Interviewer: The target is a UDP-glycosyltransferase domain-containing protein from Pentapetalae, possibly just one domain of it, and the binder is a nanobody. Both are numbered sequentially, with no antibody numbering scheme.

Target: MGPIPSYGAGSHVLLFPFMSKGHTVPLIHLAQILLRRSISVTVVTTPANHSFMAESLNGTVASIVTLPFPTATNIPAGVESTDKLPSMGLPLFYEFSTATSAMQPHFEQLLETLVPRVSFMVTDGFLWWTLHSAKKFRIPRLVYFGMSCYSTSLCMEARSSKILSGPQPDHD

Starting binder: EVQLVESGGGLVQTGDSLRLSCAASGSTFGISVMAWFRQAPGKQRELVARVTSKGITIYADFAKVRFTISRDTAKQTVYLQMSSLRPEDTAVYYCAVNRDTKTYWGQGTQVTVSS

The predicted pose of the binder on its target:
Amino acid sequence: MGPIPSYGAGSHVLLFPFMSKGHTVPLIHLAQILLRRSISVTVVTTPANHSFMAESLNGTVASIVTLPFPTATNIPAGVESTDKLPSMGLPLFYEFSTATSAMQPHFEQLLETLVPRVSFMVTDGFLWWTLHSAKKFRIPRLVYFGMSCYSTSLCMEARSSKILSGPQPDHD
Amino acid sequence: EVQLVESGGGLVQTGDSLRLSCAASGSTFGISVMAWFRQAPGKQRELVARVTSKGITIYADFAKVRFTISRDTAKQTVYLQMSSLRPEDTAVYYCAVNRDTKTYWGQGTQVTVSS
Repeated sequence: MGPIPSYGAGSHVLLFPFMSKGHTVPLIHLAQILLRRSISVTVVTTPANHSFMAESLNGTVASIVTLPFPTATNIPAGVESTDKLPSMGLPLFYEFSTATSAMQPHFEQLLETLVPRVSFMVTDGFLWWTLHSAKKFRIPRLVYFGMSCYSTSLCMEARSSKILSGPQPDHD
Repeated sequence: EVQLVESGGGLVQTGDSLRLSCAASGSTFGISVMAWFRQAPGKQRELVARVTSKGITIYADFAKVRFTISRDTAKQTVYLQMSSLRPEDTAVYYCAVNRDTKTYWGQGTQVTVSS
């Protein structure tokens, strides 16, 4: 067995999918890959989506954190996933995405207090405001667009990738 | 660079108390969060508690009632007061701190709780 690269127990990756199953499931797969590499993982979600996330990560040591979901706007109360609005048109989808920006202060408080410090984040492109948070905290960010062959390829690449594994000097 | 030295571990009996200390030295200005983790044999390292520079504390569920984290900013030292210790608390306890873009770790101190 070749040695694991130096992403050991000190590395901490935060995953923040957009609130839909198509965006969430591939990041759950990435979480499992990272955990097998002994990388600490925090997955960010909302109260209404917590049980799905917890069931999906059951038996793992991943941390699941809920952030309050905004209650104002044209979005019905308790709707925290685009999956529950199958007839959602593009304008309502953009309103949903824009409403998530109210989560930014809570997200930044999370980034400030997590230990080990988040060393890398994978956040959804529809959570555009997380770019500003990543810059503020000087955390490298990979933008993720779910429901695509690219997101599936990213998870597969992370599992066998040279990015997460590489030769050690002794190469066991 | 920040160096961390844990102390206060040892062998105790069920029901005993212990106080762990972790002193930070070196480039300690700007330490934002100090925390305790533990790792039992065959298990993954898990958070016990953390405390910010403003004194905000966050505990793991198993620790909320029996453990207290505190911080002396002048000494750059974090403490973990453990009460009503149980055999399942047996682990190596590690100190961790966040400074700037990095997390620093101590070498660990063994806590063993006999029945």

What does the site look like?

Designer: It centres on target residues E112 and T113, in a helix, and the loop that follows: L114, V115, P116 and R117. R138 lies nearby on another loop. All the structures and outcomes here come from computational prediction of that interface, not from measurement.

Interviewer: Each step alters the incumbent, the best design so far. Tell me what the binder change R50G does to affinity for the target.

Designer: It lowers predicted affinity sharply. R50, in CDR2, lies against target T113 and V115 and hydrogen-bonds to the T113 backbone. Glycine has no side chain to do either job, which probably explains why no reliable binding arrangement emerges.

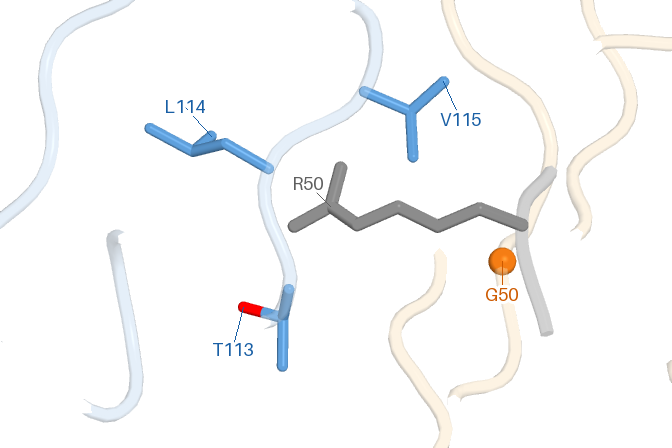
R50G beside target T113, L114 and V115, with the old side chain gray, the new one orange and target residues blue. Throughout, dashed lines are the polar contacts of just the one model drawn; the description keeps to bonds found in a majority of the models.

Interviewer: Is binding impaired by A35Y?

Designer: Yes, severely, according to the prediction. The little methyl group of A35, in CDR1, touches target V115. With tyrosine there, the complex has no trustworthy placement, suggesting there is too little room for a ring.

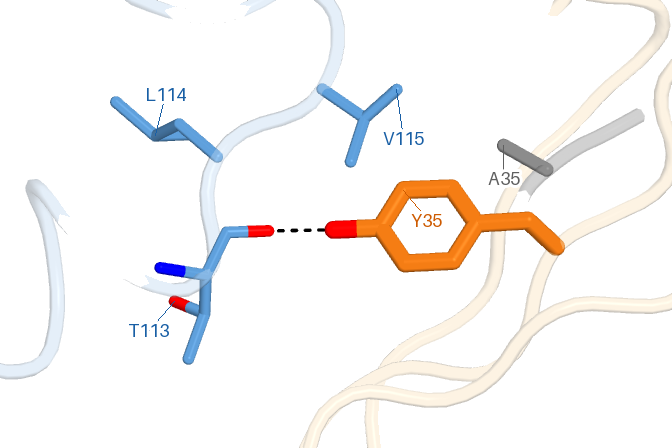
A35Y with target T113, L114 and V115.

Interviewer: True or false: compared with the incumbent, T52D with T101S changes binding very little.

Designer: False; predicted binding deteriorates greatly. T52 in CDR2 rests on target T113, and T101 in CDR3 on target R117. The variant's position on the target is uncertain. Aspartate adds a charge and serine removes a methyl group, so either could spoil a close fit.

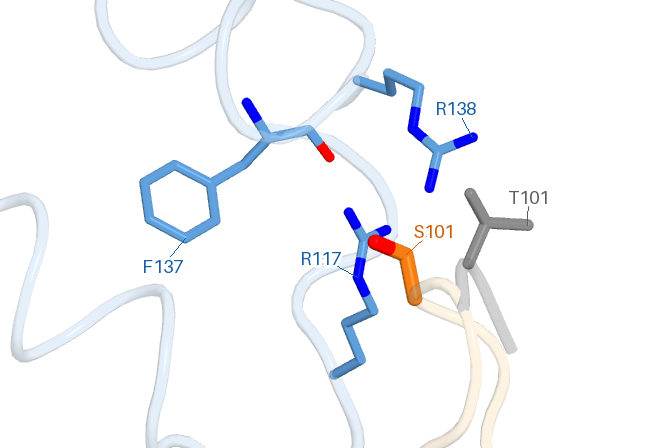
T101S, laid onto the earlier design's pose, with target R117, F137 and R138.

Interviewer: Would the binder bind better or worse after D100E and T101V?

Designer: Neither; predicted binding is similar. In CDR3, E100 keeps the backbone hydrogen bond that D100 makes to target R117, but loses the salt bridge to target R138. Valine, shaped much like threonine, still touches R117 and now meets R138 too. The gain may offset the loss. The incumbent stays.

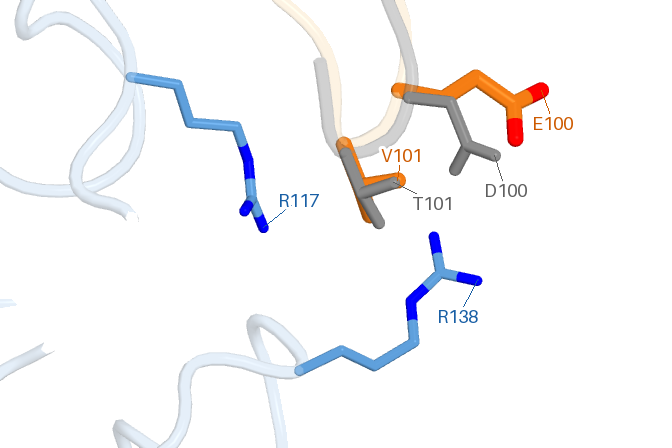
T101V and D100E with target R117 and R138.

Interviewer: What do V33T and S53K together do to affinity?

Designer: They raise predicted affinity substantially. In CDR1, T33 keeps valine's contacts with target T113 and V115, while its hydroxyl allows a hydrogen bond to the target E112 backbone. K53 in CDR2, like the serine before it, has no consistent contact. That points toward T33, though neither change is tested alone.

Elsewhere, R50's hydrogen bond moves from the T113 backbone to that of V115, binder I58 reaches T113, and binder F37 meets target Y7. The backbone bond to R117 now comes from T101 rather than D100. Both changes go into the new incumbent.

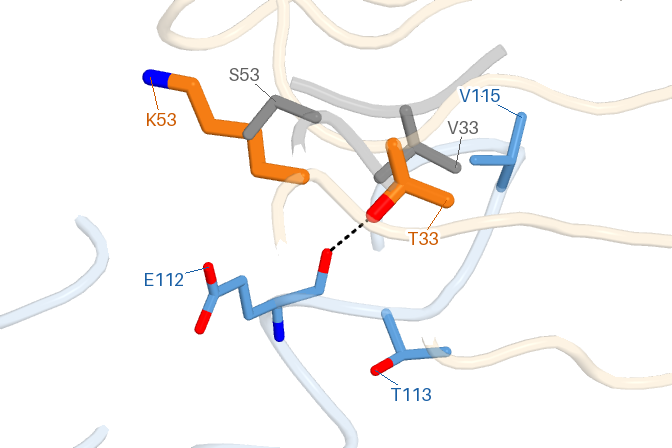
V33T and S53K with target E112, T113 and V115.

Interviewer: Does T101L impair binding?

Designer: Yes, modelled binding is heavily impaired. Leucine still touches target R117 and R138, but the backbone hydrogen bond to R117 disappears and the binder shifts. T33 trades its bond to E112 for one to T113, R50 leaves T113, and F37 leaves Y7. Since valine is tolerated alongside D100E, leucine's longer shape seems a likelier problem than its hydrophobicity.

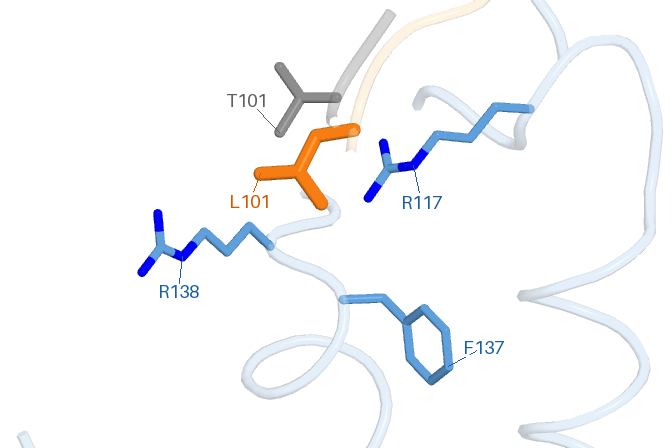
T101L with target R117, F137 and R138.

Interviewer: True or false: T52L plus T101W makes little difference to binding.

Designer: False; computed binding falls steeply, with no credible docking geometry. Both changes replace a compact threonine with a larger hydrophobic residue, one against target T113 and the other against R117 and R138. Crowding is plausible at either place.

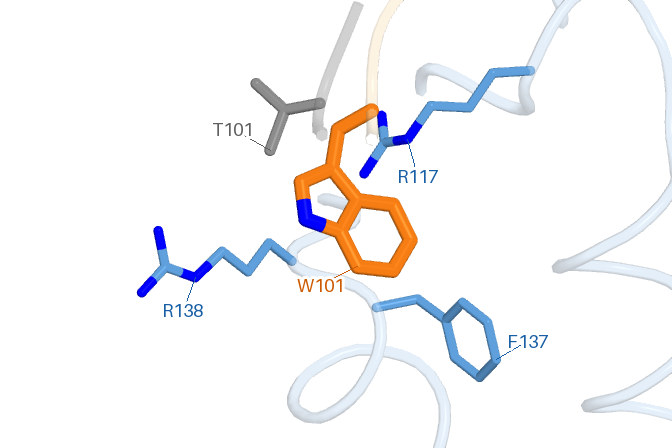
T101W with target R117, F137 and R138.

Interviewer: Better or worse after D100T?

Designer: Much worse, in the prediction. Neutral threonine cannot keep the salt bridge to target R138. It gains a backbone hydrogen bond to R117, but the binder moves, T101 loses both its bond and its packing with R117, and R50 comes off T113. E100 also lacks the bridge, at no net cost when paired with V101, so the wider rearrangement or the missing negative charge may matter more than that particular contact.

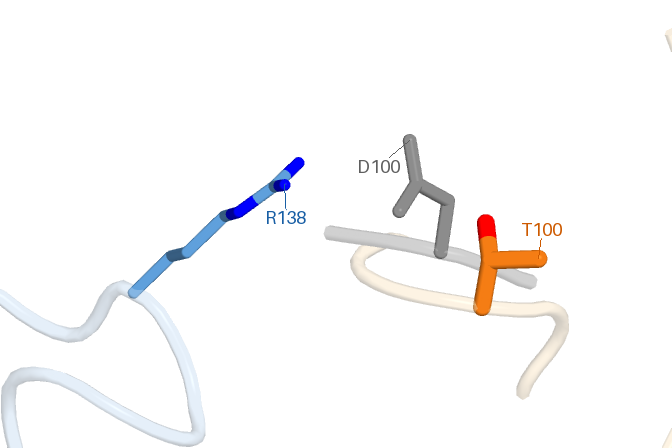
D100T with target R138.

Interviewer: Tell me what T52I does to affinity.

Designer: It lowers expected affinity drastically. Threonine sits against target T113, whereas the isoleucine variant finds no convincing way to dock. Both are branched near the backbone, but isoleucine is larger and has no hydroxyl. With the aspartate and leucine variants in mind, I infer a preference for something small, polar and uncharged, though only this change is tested alone.

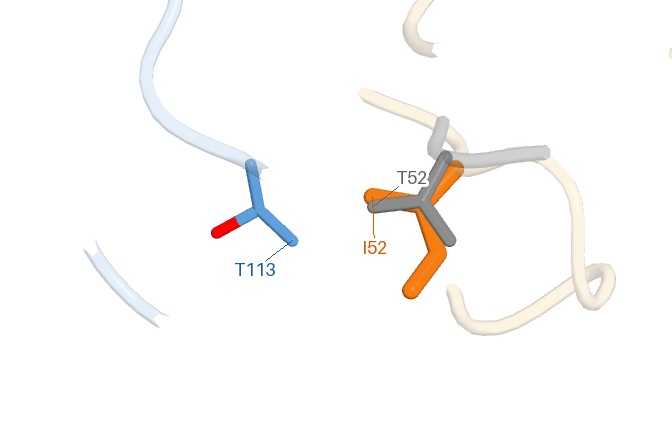
T52I with target T113.

Interviewer: Is binding impaired by R50M with N98W?

Designer: Yes, the predicted impairment is large, and the binder's placement is unclear. In the incumbent, R50 spans target T113, L114 and V115 and bonds to the V115 backbone. N98, in CDR3, touches target R117 and hydrogen-bonds to the L114 and R117 backbone. Methionine lacks arginine's donor groups and tryptophan is far bulkier than asparagine, so either could disrupt this grip on the loop.

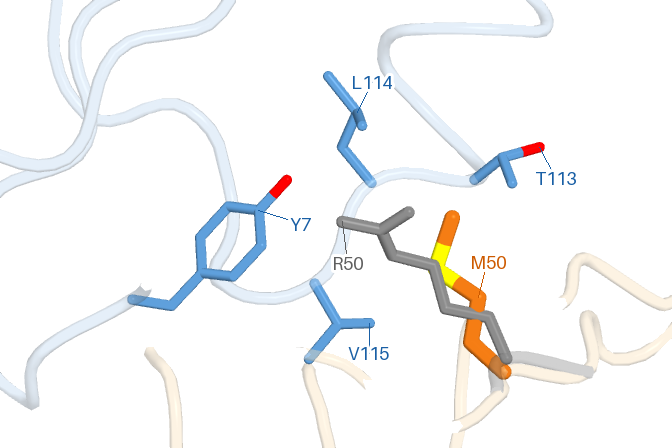
R50M, laid onto the earlier design's pose, with target Y7, T113, L114 and V115.

Interviewer: True or false: T33H with T103V leaves binding much as it is.

Designer: False; modelled binding deteriorates badly, and no dependable complex forms. Histidine puts a ring where T33 fits against target T113 and V115 and bonds to E112. In CDR3, T103 touches target P116 and bonds to the R117 backbone; valine keeps its shape but removes its hydroxyl. I can't divide the loss between them.

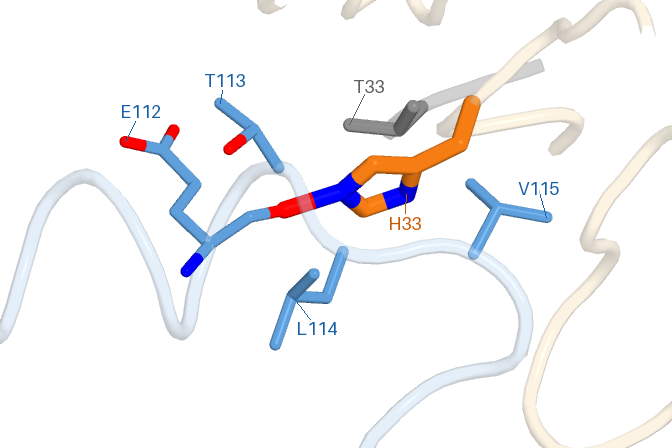
T33H with target E112, T113, L114 and V115.

Interviewer: Would it bind better or worse with R50N?

Designer: Worse, the prediction suggests. Asparagine only grazes target T113, L114 and V115, and the bond to V115 is gone. The binder shifts, gaining hydrogen bonds from T33 to the T113 backbone and from framework Q44 to the target L35 backbone, plus contact between binder E46 and target V61. However, F37 leaves Y7, N98 stops packing against R117, and the D100 salt bridge breaks. Taken with glycine and methionine, this suggests position 50 needs both length and a hydrogen-bonding tip.

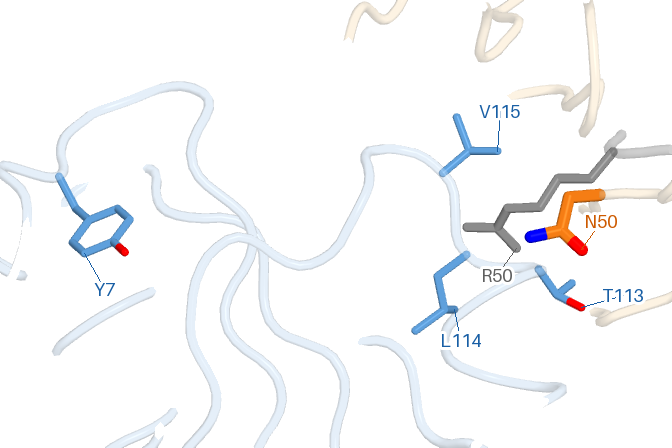
R50N with target Y7, T113, L114 and V115.

Interviewer: What does I58P do to affinity?

Designer: It raises predicted affinity. At this CDR2 position, proline touches target T113 just as isoleucine does, and R50 actually loses its packing against V115 while keeping the hydrogen bond. The contacts don't explain the gain, although proline's ring might usefully stiffen the backbone. This variant becomes the incumbent.

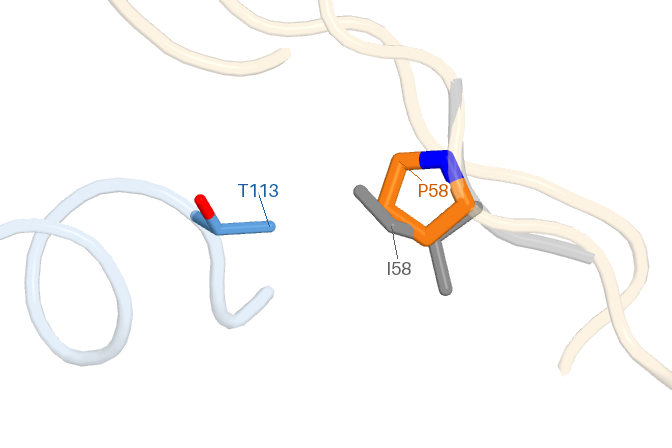
I58P with target T113.

Interviewer: Is binding impaired by G30S?

Designer: No, it's predicted to be preserved. Neither glycine nor serine at this CDR1 position makes lasting contact with the target, so a small added side chain presumably has little to disturb. The incumbent keeps G30.

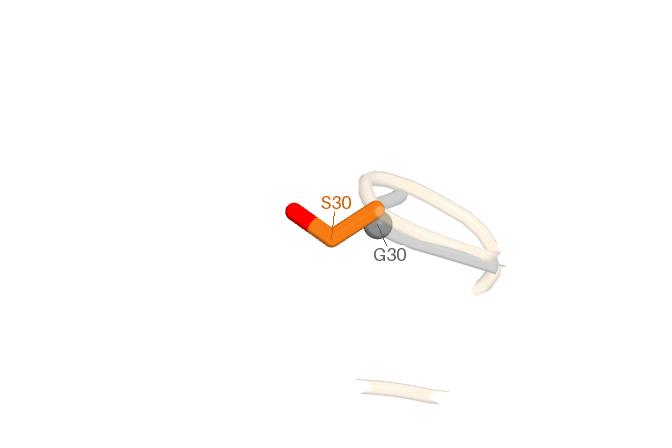
G30S, with no target residue close enough to be drawn.

Interviewer: True or false: N98L with T101E changes binding very little.

Designer: False; expected binding drops a long way, with no well-defined complex. Leucine cannot supply the side-chain hydrogen bonds that asparagine offers the target L114 and R117 backbone. Glutamate might seem suited to target R117 and R138, but it is longer than the threonine nestled against them. Either change could be responsible.

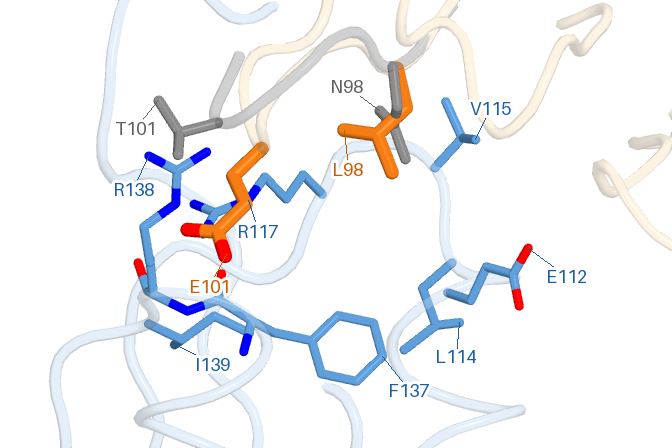
N98L and T101E, laid onto the earlier design's pose, with target E112, L114, V115, R117, F137, R138 and I139.

Interviewer: Better or worse after T33N and T103N?

Designer: Far worse, by prediction, and the docking is unresolved. The threonines bond to the target backbone at E112 and R117 while resting on T113, V115 and P116. Asparagine can hydrogen-bond too, but has a different reach and no methyl group. Polarity alone apparently isn't enough at one or both positions.

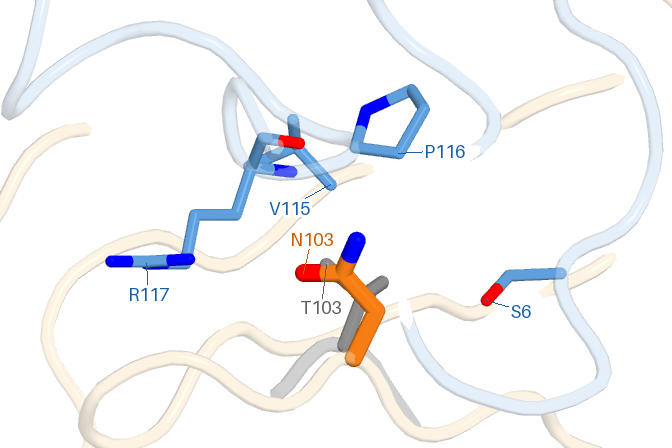
T103N with target S6, V115, P116 and R117.

Interviewer: Which design comes out best overall?

Designer: The one carrying V33T, S53K and I58P. Its predicted binding is far better than the starting design's, though confidence in the modelled interface is only moderate.

Its sequence is: EVQLVESGGGLVQTGDSLRLSCAASGSTFGISTMAWFRQAPGKQRELVARVTKKGITPYADFAKVRFTISRDTAKQTVYLQMSSLRPEDTAVYYCAVNRDTKTYWGQGTQVTVSS

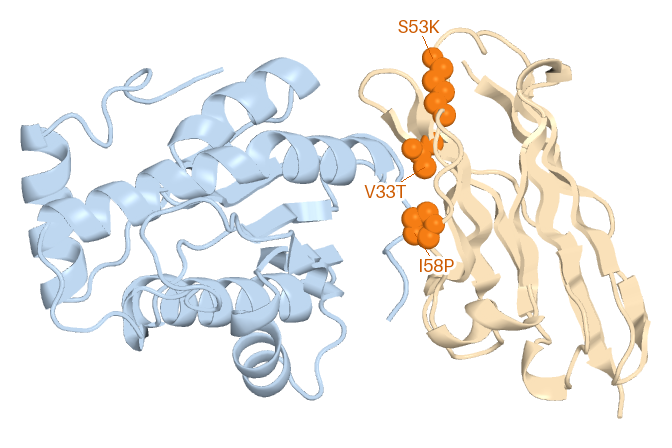
The final complex, with the target pale blue, the binder pale orange and side chains that differ from the start as orange spheres.

Interviewer: So what does this target want from a binder?

Designer: The predictions favor hydrogen bonds to the target's exposed backbone from E112 to R117, surrounded by close packing. On the binder, that means threonine at 33 bonding to E112 and a long arginine at 50 reaching V115. N98 and T103 bond to the loop as well, though their importance is inferred only from paired changes.

They also favor small T52 and proline at 58 against target T113, and alanine at 35 against V115. Framework F37 and W105, never varied, cover P116, with F37 also touching V115. Beside target R117 and R138, they favor an acidic residue at binder position 100 and a compact, branched one at 101.

The changes to avoid are shortening R50, neutralizing D100, and adding bulk at 35, 52 or 101, where the modelled interface seems to have little room to spare.